The target is an RpiB/LacA/LacB family sugar-phosphate isomerase from an unclassified Spiroplasma.

Target sequence: MKIAIGALNVSKEYYEELVKFIEKELKLTVSSKFVDENIVKVNKKINSLLENKFVDLAVMIEPFGIASFMIGSKNKNVICAPACDELTAKMTKRHNNSNLLIIASAITGLEMAKQISKNFLTTPYDGGRHQVRVDMLKSLLEGE

Starting antibody Fv, with VH and VL each numbered sequentially: VH: EVQLEQSGAELMKPGASVKISCKATGYSITDYYMEWIKQRPGHSLEWIGEISLRNSYRYYNEKVKGKVTFTADASSNTAYMQLSSLTSEDSAVYYCARGENPFDYWGQGTTLTVSS VL: DIELTQSPATLSVTPGDSVSLSCRASQSIFDDLHWYQQKSHESPRLLIKYTSQLESGIPSRFSGSGSGTDFTLSINSVETEDFGVYFCQQSLVKPFTFGGGTKLDIK

Co-folded model of the target and the binder:
Amino acid sequence: MKIAIGALNVSKEYYEELVKFIEKELKLTVSSKFVDENIVKVNKKINSLLENKFVDLAVMIEPFGIASFMIGSKNKNVICAPACDELTAKMTKRHNNSNLLIIASAITGLEMAKQISKNFLTTPYDGGRHQVRVDMLKSLLEGE
Amino acid sequence: EVQLEQSGAELMKPGASVKISCKATGYSITDYYMEWIKQRPGHSLEWIGEISLRNSYRYYNEKVKGKVTFTADASSNTAYMQLSSLTSEDSAVYYCARGENPFDYWGQGTTLTVSS
Amino acid sequence: DIELTQSPATLSVTPGDSVSLSCRASQSIFDDLHWYQQKSHESPRLLIKYTSQLESGIPSRFSGSGSGTDFTLSINSVETEDFGVYFCQQSLVKPFTFGGGTKLDIK
């Protein structure tokens, strides 16, 4: 499983400690890491990596998460998860097969961000009946 | 001024192991990733992988998994790359470089010759 | 892996000529493309980062352009010290990859 991590307007310490947690504690492969000043550009990179399957999952770190959610929601290959707690991160993965986690760094403490990341990155998708809903959501972008 | 000084040329037999050093001056290796790059004669540059002392993290190109091990010693400000089970395909010039992207400072290169 | 294809493989020029070296990516790498120069018997040197940003200490006759999949390194009025091999490198996703190189030779 390959991971991308993008960040915008976040402290170096917050970003690096979260990257360290994912790489060292979760022992996951981070194939792409970038920090950018432009919210559109950083999200286009993440969306491209998911769309082209260079990574399986991605984490976007930004102060409030709203713009990244709006950008990702326009891409049918991206299922965004703006998660604020451990349970929400787990359930969005289990039920929605989310592939992009959005962390609002200005309102989410680092230790909570680590737990959110753990639950999102390590919880499998349940599939089954949930896939019908996921397919219906994807069809909305095709003009339905 | 930033400098990366690598250990000298090595002549090795197949099956042996070798350890190449890269000593940094002008900055602390705990602040940057150290990159390792291979260049065979007549071939392009090949990224081997990287080590970060900041998070004790190592990333290896899949082509070299099992062959290469990165280590470092913060007190001597030196990074190391060990190659094991040497074959003639390991004959190349090996560079260390300061990362992560772009690679702004490079060592002078270490020539490894593996002959039977 | 993202492949980078450089062309031409060799370019023979006279000092004073202006040249362009091409690098093409197998898929969009946005602006995450860097250029290095390697002179005979030397290590590579960073010339241009992120497509068009000239590295400190590099002469202004070097410039970079492009985006997405097609990138160009331009040298305006080649000098004798510019002969060597030029490599492009992508940093969008690991493994980081280099192009095959373009050798700039004296004619």

Every structure and every effect on binding described here is a computational prediction, not a measurement.

## Variant 1: VL F30W

The starting Fv is the first template. Its VL F30, in CDR-L1, rests against target K44, K45 and S48. With tryptophan there, the variant is less likely to bind, by the model.

The larger ring keeps those neighbours and adds a hydrogen bond to target S48, but VL L92 loses its packing against target K45. The extra bulk may disturb the nearby fit more than the new bond helps.

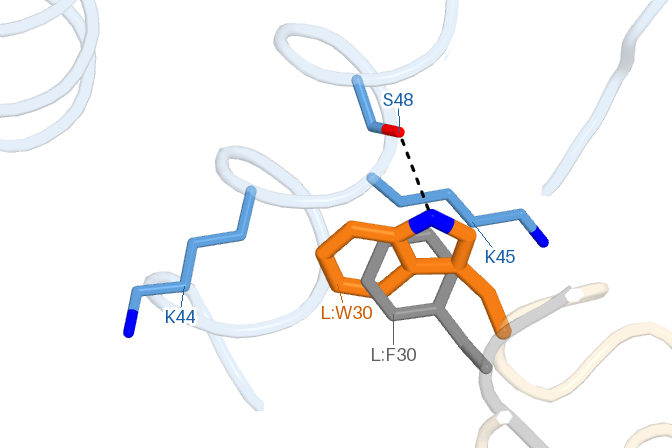
VL F30W beside target K44, K45 and S48, with the old side chain in gray, the new one in orange and target residues in blue. These views use one predicted model apiece and draw its polar contacts as dashes; the text counts only contacts that most of the models share.

## Variant 2: VH Y59L

VH Y59, in CDR-H2, lies against target T29. The model finds the leucine variant less likely to bind. Leucine makes no lasting contact with the target, so losing that bit of packing is the probable cost.

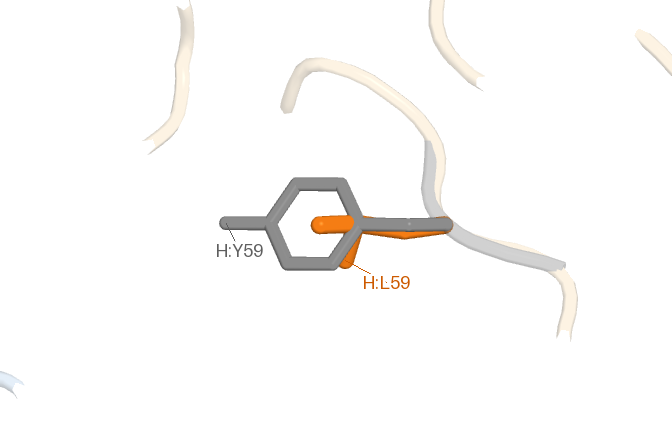
VH Y59L, with the old binder overlaid on the new pose and no target residue near enough to draw.

## Variant 3: VH S56T + VL D32S

VH S56 in CDR-H2 only grazes target K24, while VL D32 in CDR-L1 forms a salt bridge with target K45. Binding is predicted to be less likely with this pair.

VH T56 has no stable contact, and VL S32 hydrogen bonds to target K45. Trading a charge pair for a neutral partner to that lysine is a plausible cause, though the two substitutions are not separated.

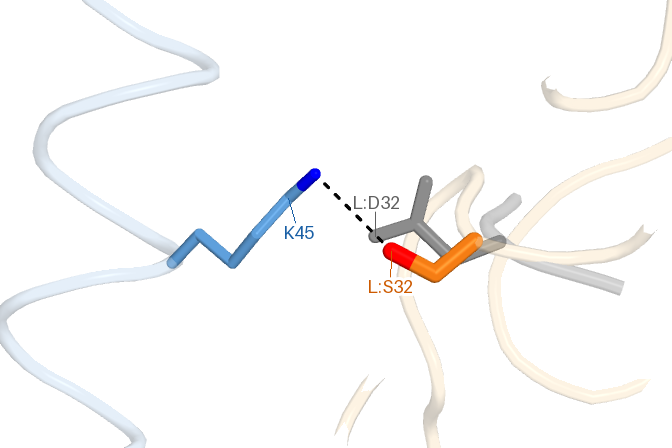
VL D32S beside target K45.

## Variant 4: VH Y57W + VL D32G

VH Y57, in CDR-H2, packs against target E23, and VL D32 pairs with target K45. This variant is far less likely to bind, by the model.

It cannot be placed reliably on the target, so its contacts are unknown. Glycine removes the carboxylate and may loosen the loop, while tryptophan may crowd its site. Either could contribute.

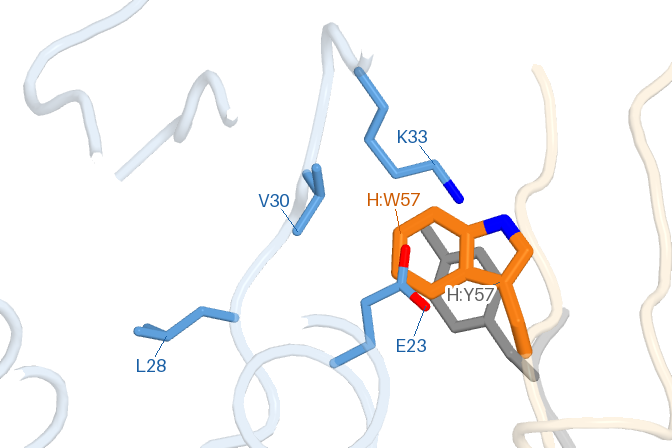
VH Y57W overlaid on the template's pose, with target E23, L28, V30 and K33.

## Variant 5: VH N55R + VH E100G

VH N55 in CDR-H2 touches target K20 and hydrogen bonds to target E23. VH E100 in CDR-H3 makes a salt bridge with target K33. Together, the substitutions lower the modelled likelihood of binding.

VH R55 still touches target K20 and forms a salt bridge with E23, and VL K94 gains a hydrogen bond to the backbone of target V30. However, VH G100 has no steady contact. Target K33 loses its acidic partner and gains a positive neighbour in the arginine, which may outweigh the new bonds.

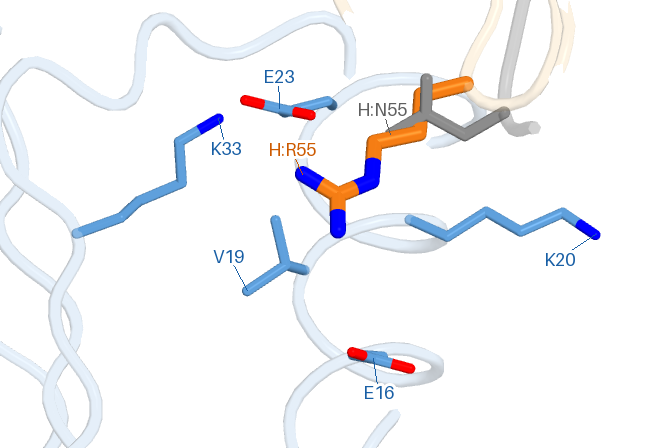
VH N55R among target E16, V19, K20, E23 and K33.

## Variant 6: VH Y59H + VL F30S

In the template, VH Y59 contacts target T29, and VL F30 covers target K44, K45 and S48. The model rates this variant much less likely to bind.

No trustworthy pose emerges. Serine is probably too small and polar to replace a ring lying along the hydrocarbon stems of two lysines, but the histidine may share the blame.

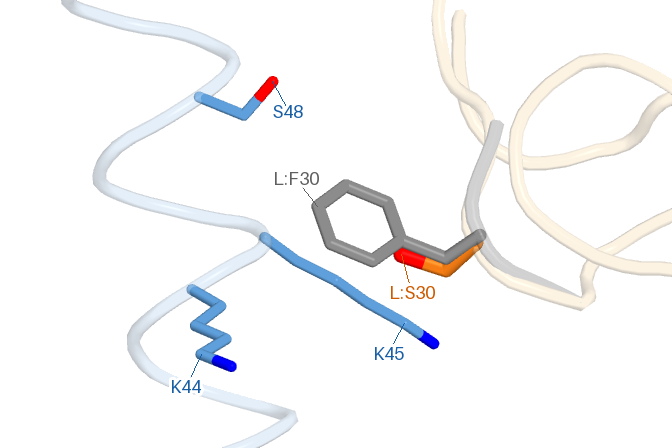
VL F30S overlaid on the template's pose, with target K44, K45 and S48.

## Variant 7: VH Y33I + VL V93Y

VH Y33 in CDR-H1 hydrogen bonds to target K33. VL V93 in CDR-L3 nestles among target S31, S32, L49 and F54. The predicted chance of binding falls sharply.

With no dependable structure for the complex, the explanation rests on chemistry. Isoleucine cannot make the side-chain hydrogen bond, and tyrosine may be too large for the space valine occupies.

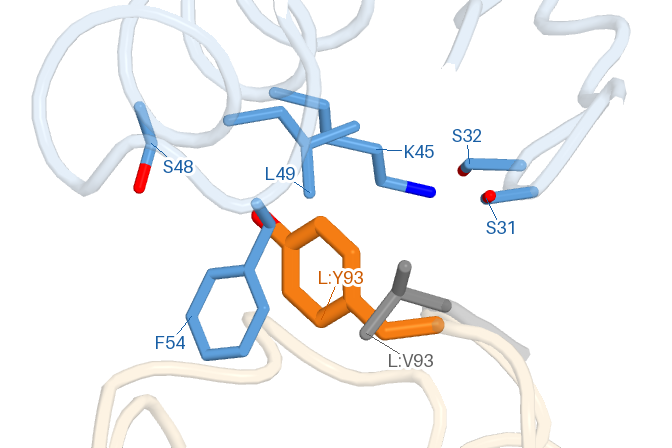
VL V93Y overlaid on the template's pose, with target S31, S32, K45, S48, L49 and F54.

## Variant 8: VH R54Y + VL F30N

VH R54, in CDR-H2, just brushes target K20, whereas VL F30 sits against target K44, K45 and S48. By the model, binding becomes far less likely.

The variant's placement is too uncertain to read contacts from. Both variants with a small polar residue at VL 30 fare badly, which suggests the ring matters, although each carries a second substitution.

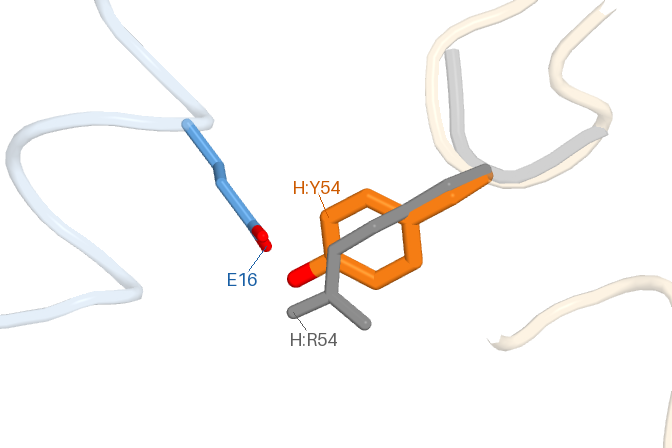
VH R54Y overlaid on the template's pose, with target E16.

## Variant 9: VH Y33F + VH N55D

VH Y33 hydrogen bonds to target K33, and VH N55 does so to target E23 while touching K20. Although both substitutions roughly preserve shape, the model makes this variant far less likely to bind.

Without the hydroxyl, VH F33 hardly reaches target K33. VH D55 packs against target K24 and puts a negative charge near target E23. Two lost hydrogen bonds and added repulsion probably combine here.

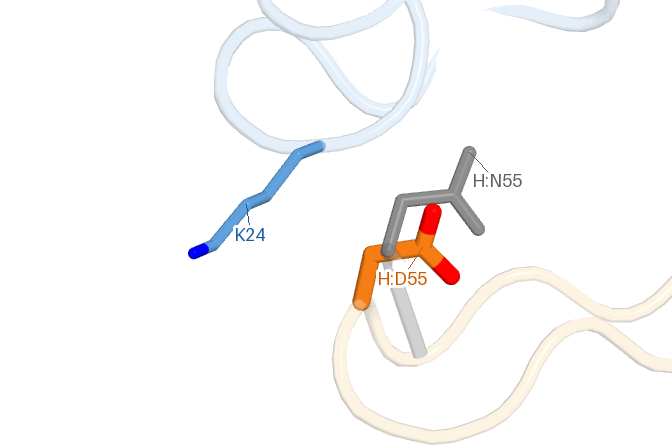
VH N55D near target K24, with the old binder overlaid on the new pose.

## Variant 10: VH Y59Q

Glutamine replaces the VH tyrosine that leans on target T29. The result is less likely to bind, according to the model. Like leucine, glutamine finds no steady contact, again suggesting that touching target T29 is useful.

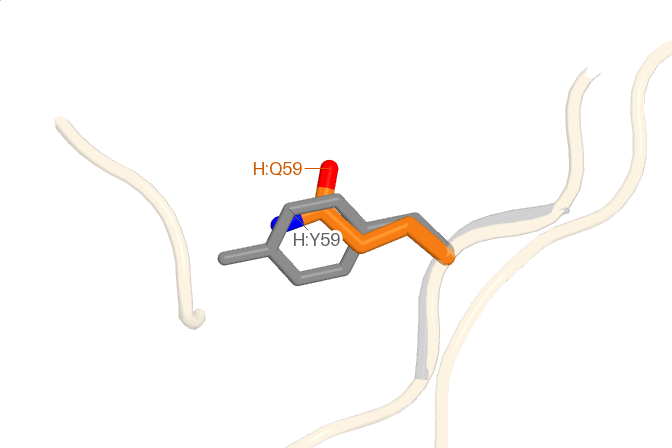
VH Y59Q, with the old binder overlaid on the new pose and no target residue near enough to draw.

## Variant 11: VH T30K + VH N55R

VH T30 in CDR-H1 has no lasting target contact, while VH N55 touches target K20 and hydrogen bonds to E23. This variant is more likely to bind, by the model, and becomes the template.

VH R55 packs along target V19, K20 and E23 and forms a salt bridge with E23. VL K94 again gains a hydrogen bond to the backbone of target V30. VH K30 makes no steady contact, so the arginine is the likelier contributor, though it is not tested alone. Unlike in variant 5, VH E100 remains available to balance target K33, which may explain the different outcome.

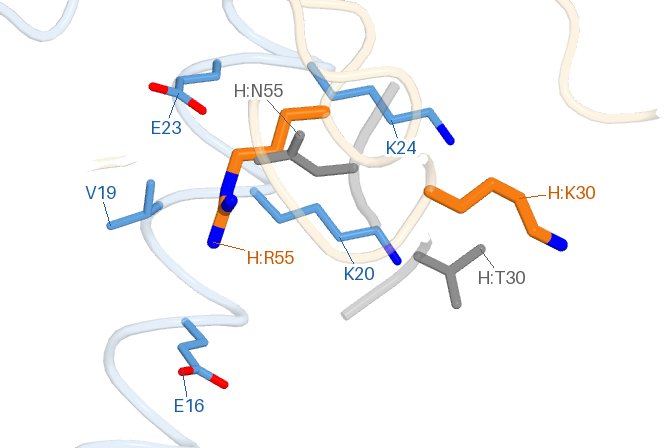
VH T30K + VH N55R, with target E16, V19, K20, E23 and K24.

## Variant 12: VL Q27F

VL Q27, in CDR-L1, lies against target F54. Phenylalanine raises the predicted likelihood of binding and is carried into the template.

The new ring keeps the contact with target F54 and also reaches N52. A broad nonpolar face probably suits the target's aromatic ring better than an amide does. As the only substitution, it can take the credit.

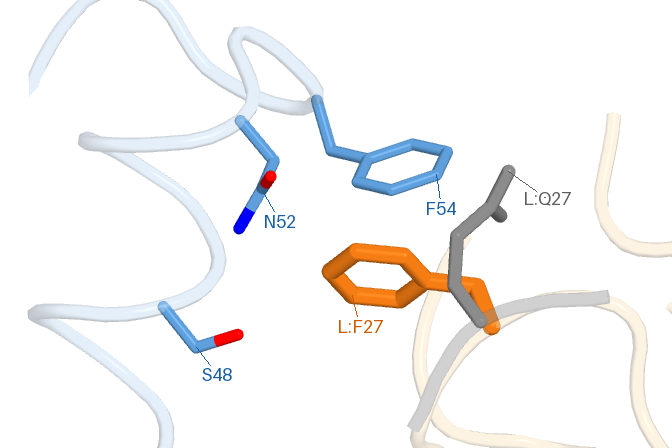
VL Q27F beside target S48, N52 and F54.

## Variant 13: VH R54E + VL L92I

VH R54 skims target K20. VL L92, in CDR-L3, packs against target K45 and L49 and has a backbone hydrogen bond with target S32. The model judges the variant more likely to bind, and both substitutions join the template.

VH E54 now packs against target K20 and forms a salt bridge with it, replacing a like charge with an opposite one. VL I92 keeps the hydrogen bond and the target L49 contact, and trades target K45 for F34, while VL V93 loses its packing against target S32 and L49. The charge pair is an appealing explanation, but the rearranged hydrophobic packing could also contribute.

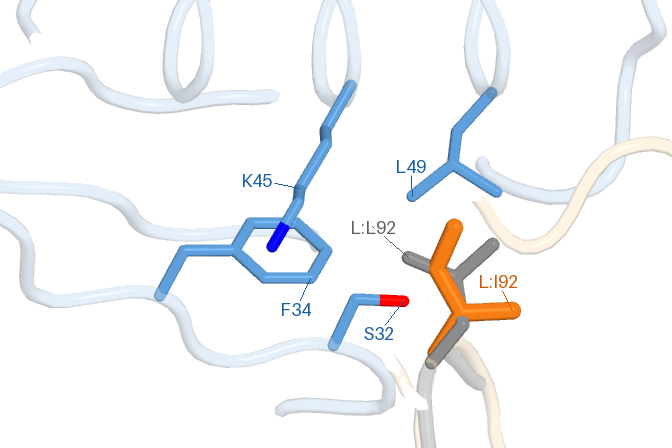
VL L92I among target S32, F34, K45 and L49.

## Variant 14: VH Y59V

VH Y59 still rests on target T29. With valine, the variant is about as likely to bind as the template, by the model, so tyrosine stays.

Valine keeps the contact, and VH E100 gains packing against target K33. An aromatic ring thus seems dispensable as long as target T29 is touched, although leucine and glutamine were tried on an earlier template.

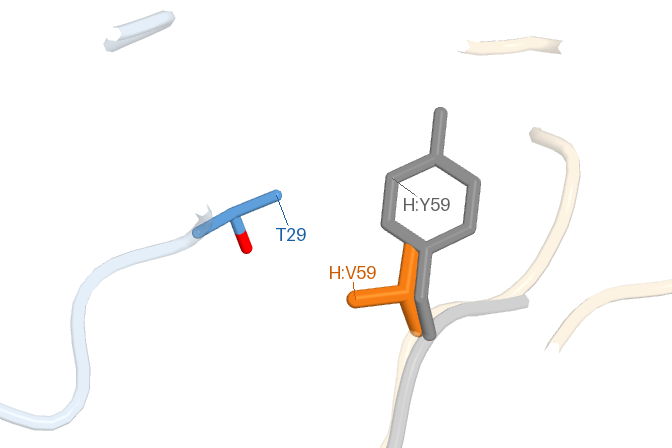
VH Y59V beside target T29.

## Variant 15: VL D31K + VL I92G

VL D31, in CDR-L1, forms salt bridges with target K41 and K45. VL I92 packs against target F34 and L49 and has the backbone hydrogen bond with S32. Modelled binding is much less likely after these substitutions.

No reliable pose is found. Lysine would face two positive charges, and glycine removes a hydrophobic side chain, so either change could be damaging.

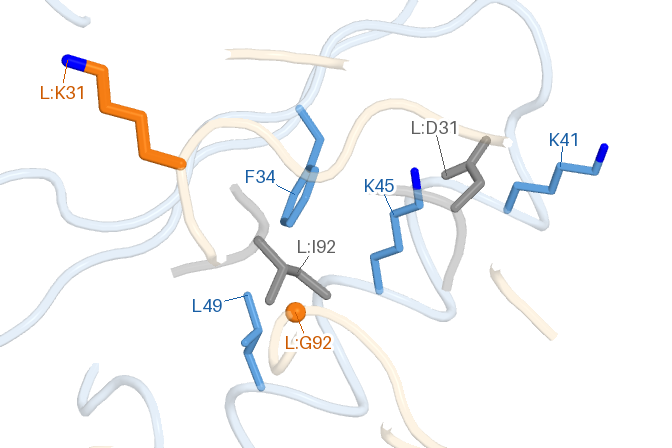
VL D31K + VL I92G overlaid on the template's pose, with target F34, K41, K45 and L49.

## Variant 16: VH Y57M + VH Y59V

In this template, VH Y57 touches target E23 and T29, and VH Y59 also touches T29. The predicted likelihood of binding is essentially unchanged, and the template is kept.

VH M57 holds both contacts and adds target L28, VH V59 stays on target T29, and VH E100 again packs against target K33. The added contacts bring no clear gain, but both positions appear to tolerate some nonaromatic side chains.

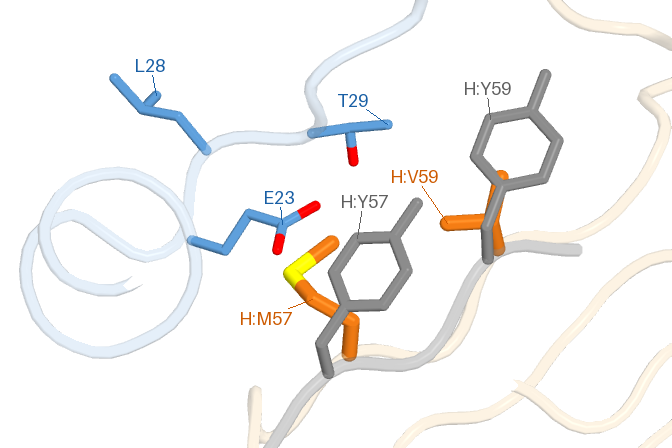
VH Y57M + VH Y59V beside target E23, L28 and T29.

## The best design

Variant 13 is the best overall, carrying VH T30K + VH R54E + VH N55R + VL Q27F + VL L92I. By the model, it is far more likely to bind than the starting Fv, and its interface is predicted with confidence.

Final sequence: VH: EVQLEQSGAELMKPGASVKISCKATGYSIKDYYMEWIKQRPGHSLEWIGEISLERSYRYYNEKVKGKVTFTADASSNTAYMQLSSLTSEDSAVYYCARGENPFDYWGQGTTLTVSS VL: DIELTQSPATLSVTPGDSVSLSCRASFSIFDDLHWYQQKSHESPRLLIKYTSQLESGIPSRFSGSGSGTDFTLSINSVETEDFGVYFCQQSIVKPFTFGGGTKLDIK

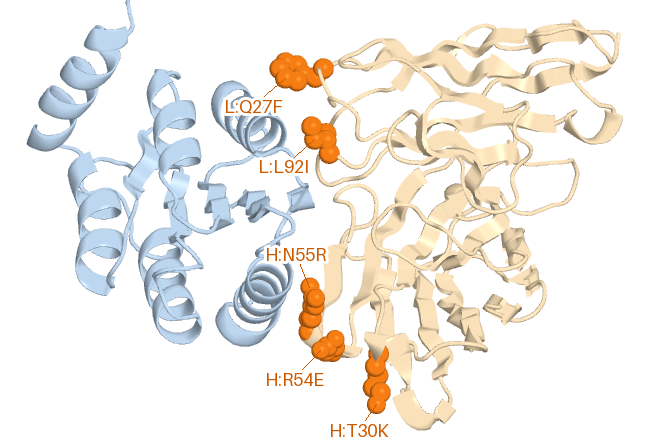
The whole final complex, with the target in pale blue, the binder in pale orange and the side chains that differ from the start as orange spheres.

## What this target wants

The predictions favor matching charges to this lysine-rich surface one site at a time. Acidic side chains suit VL 31 (target K41 and K45), VL 32 (target K45), VH 100 (target K33) and VH 54 (target K20). Target E23 takes the opposite charge, an arginine at VH 55. Tyrosine at VH 33 hydrogen bonds to both target E23 and K33 in the final design.

For packing, they favor phenylalanine at VL 27 against target N52 and F54, and at VL 30 across target K44, K45 and S48. Branched hydrophobic residues fit VL 92 and 93, against target F34, L49 and F54, while VL I92 and K94 add hydrogen bonds along target V30 to S32. VH 57 and 59 are more forgiving, with methionine and valine respectively keeping the contacts of the tyrosines.

The predictions disfavor tryptophan at VL 30 and side chains at VH 59 that lose touch with target T29. Other warnings come only from paired substitutions and are less certain: avoid removing or reversing the interface acids, placing an acid at VH 55, dropping the VH Y33 hydroxyl, shrinking VL 30 or 92, or putting a bulky ring at VL 93.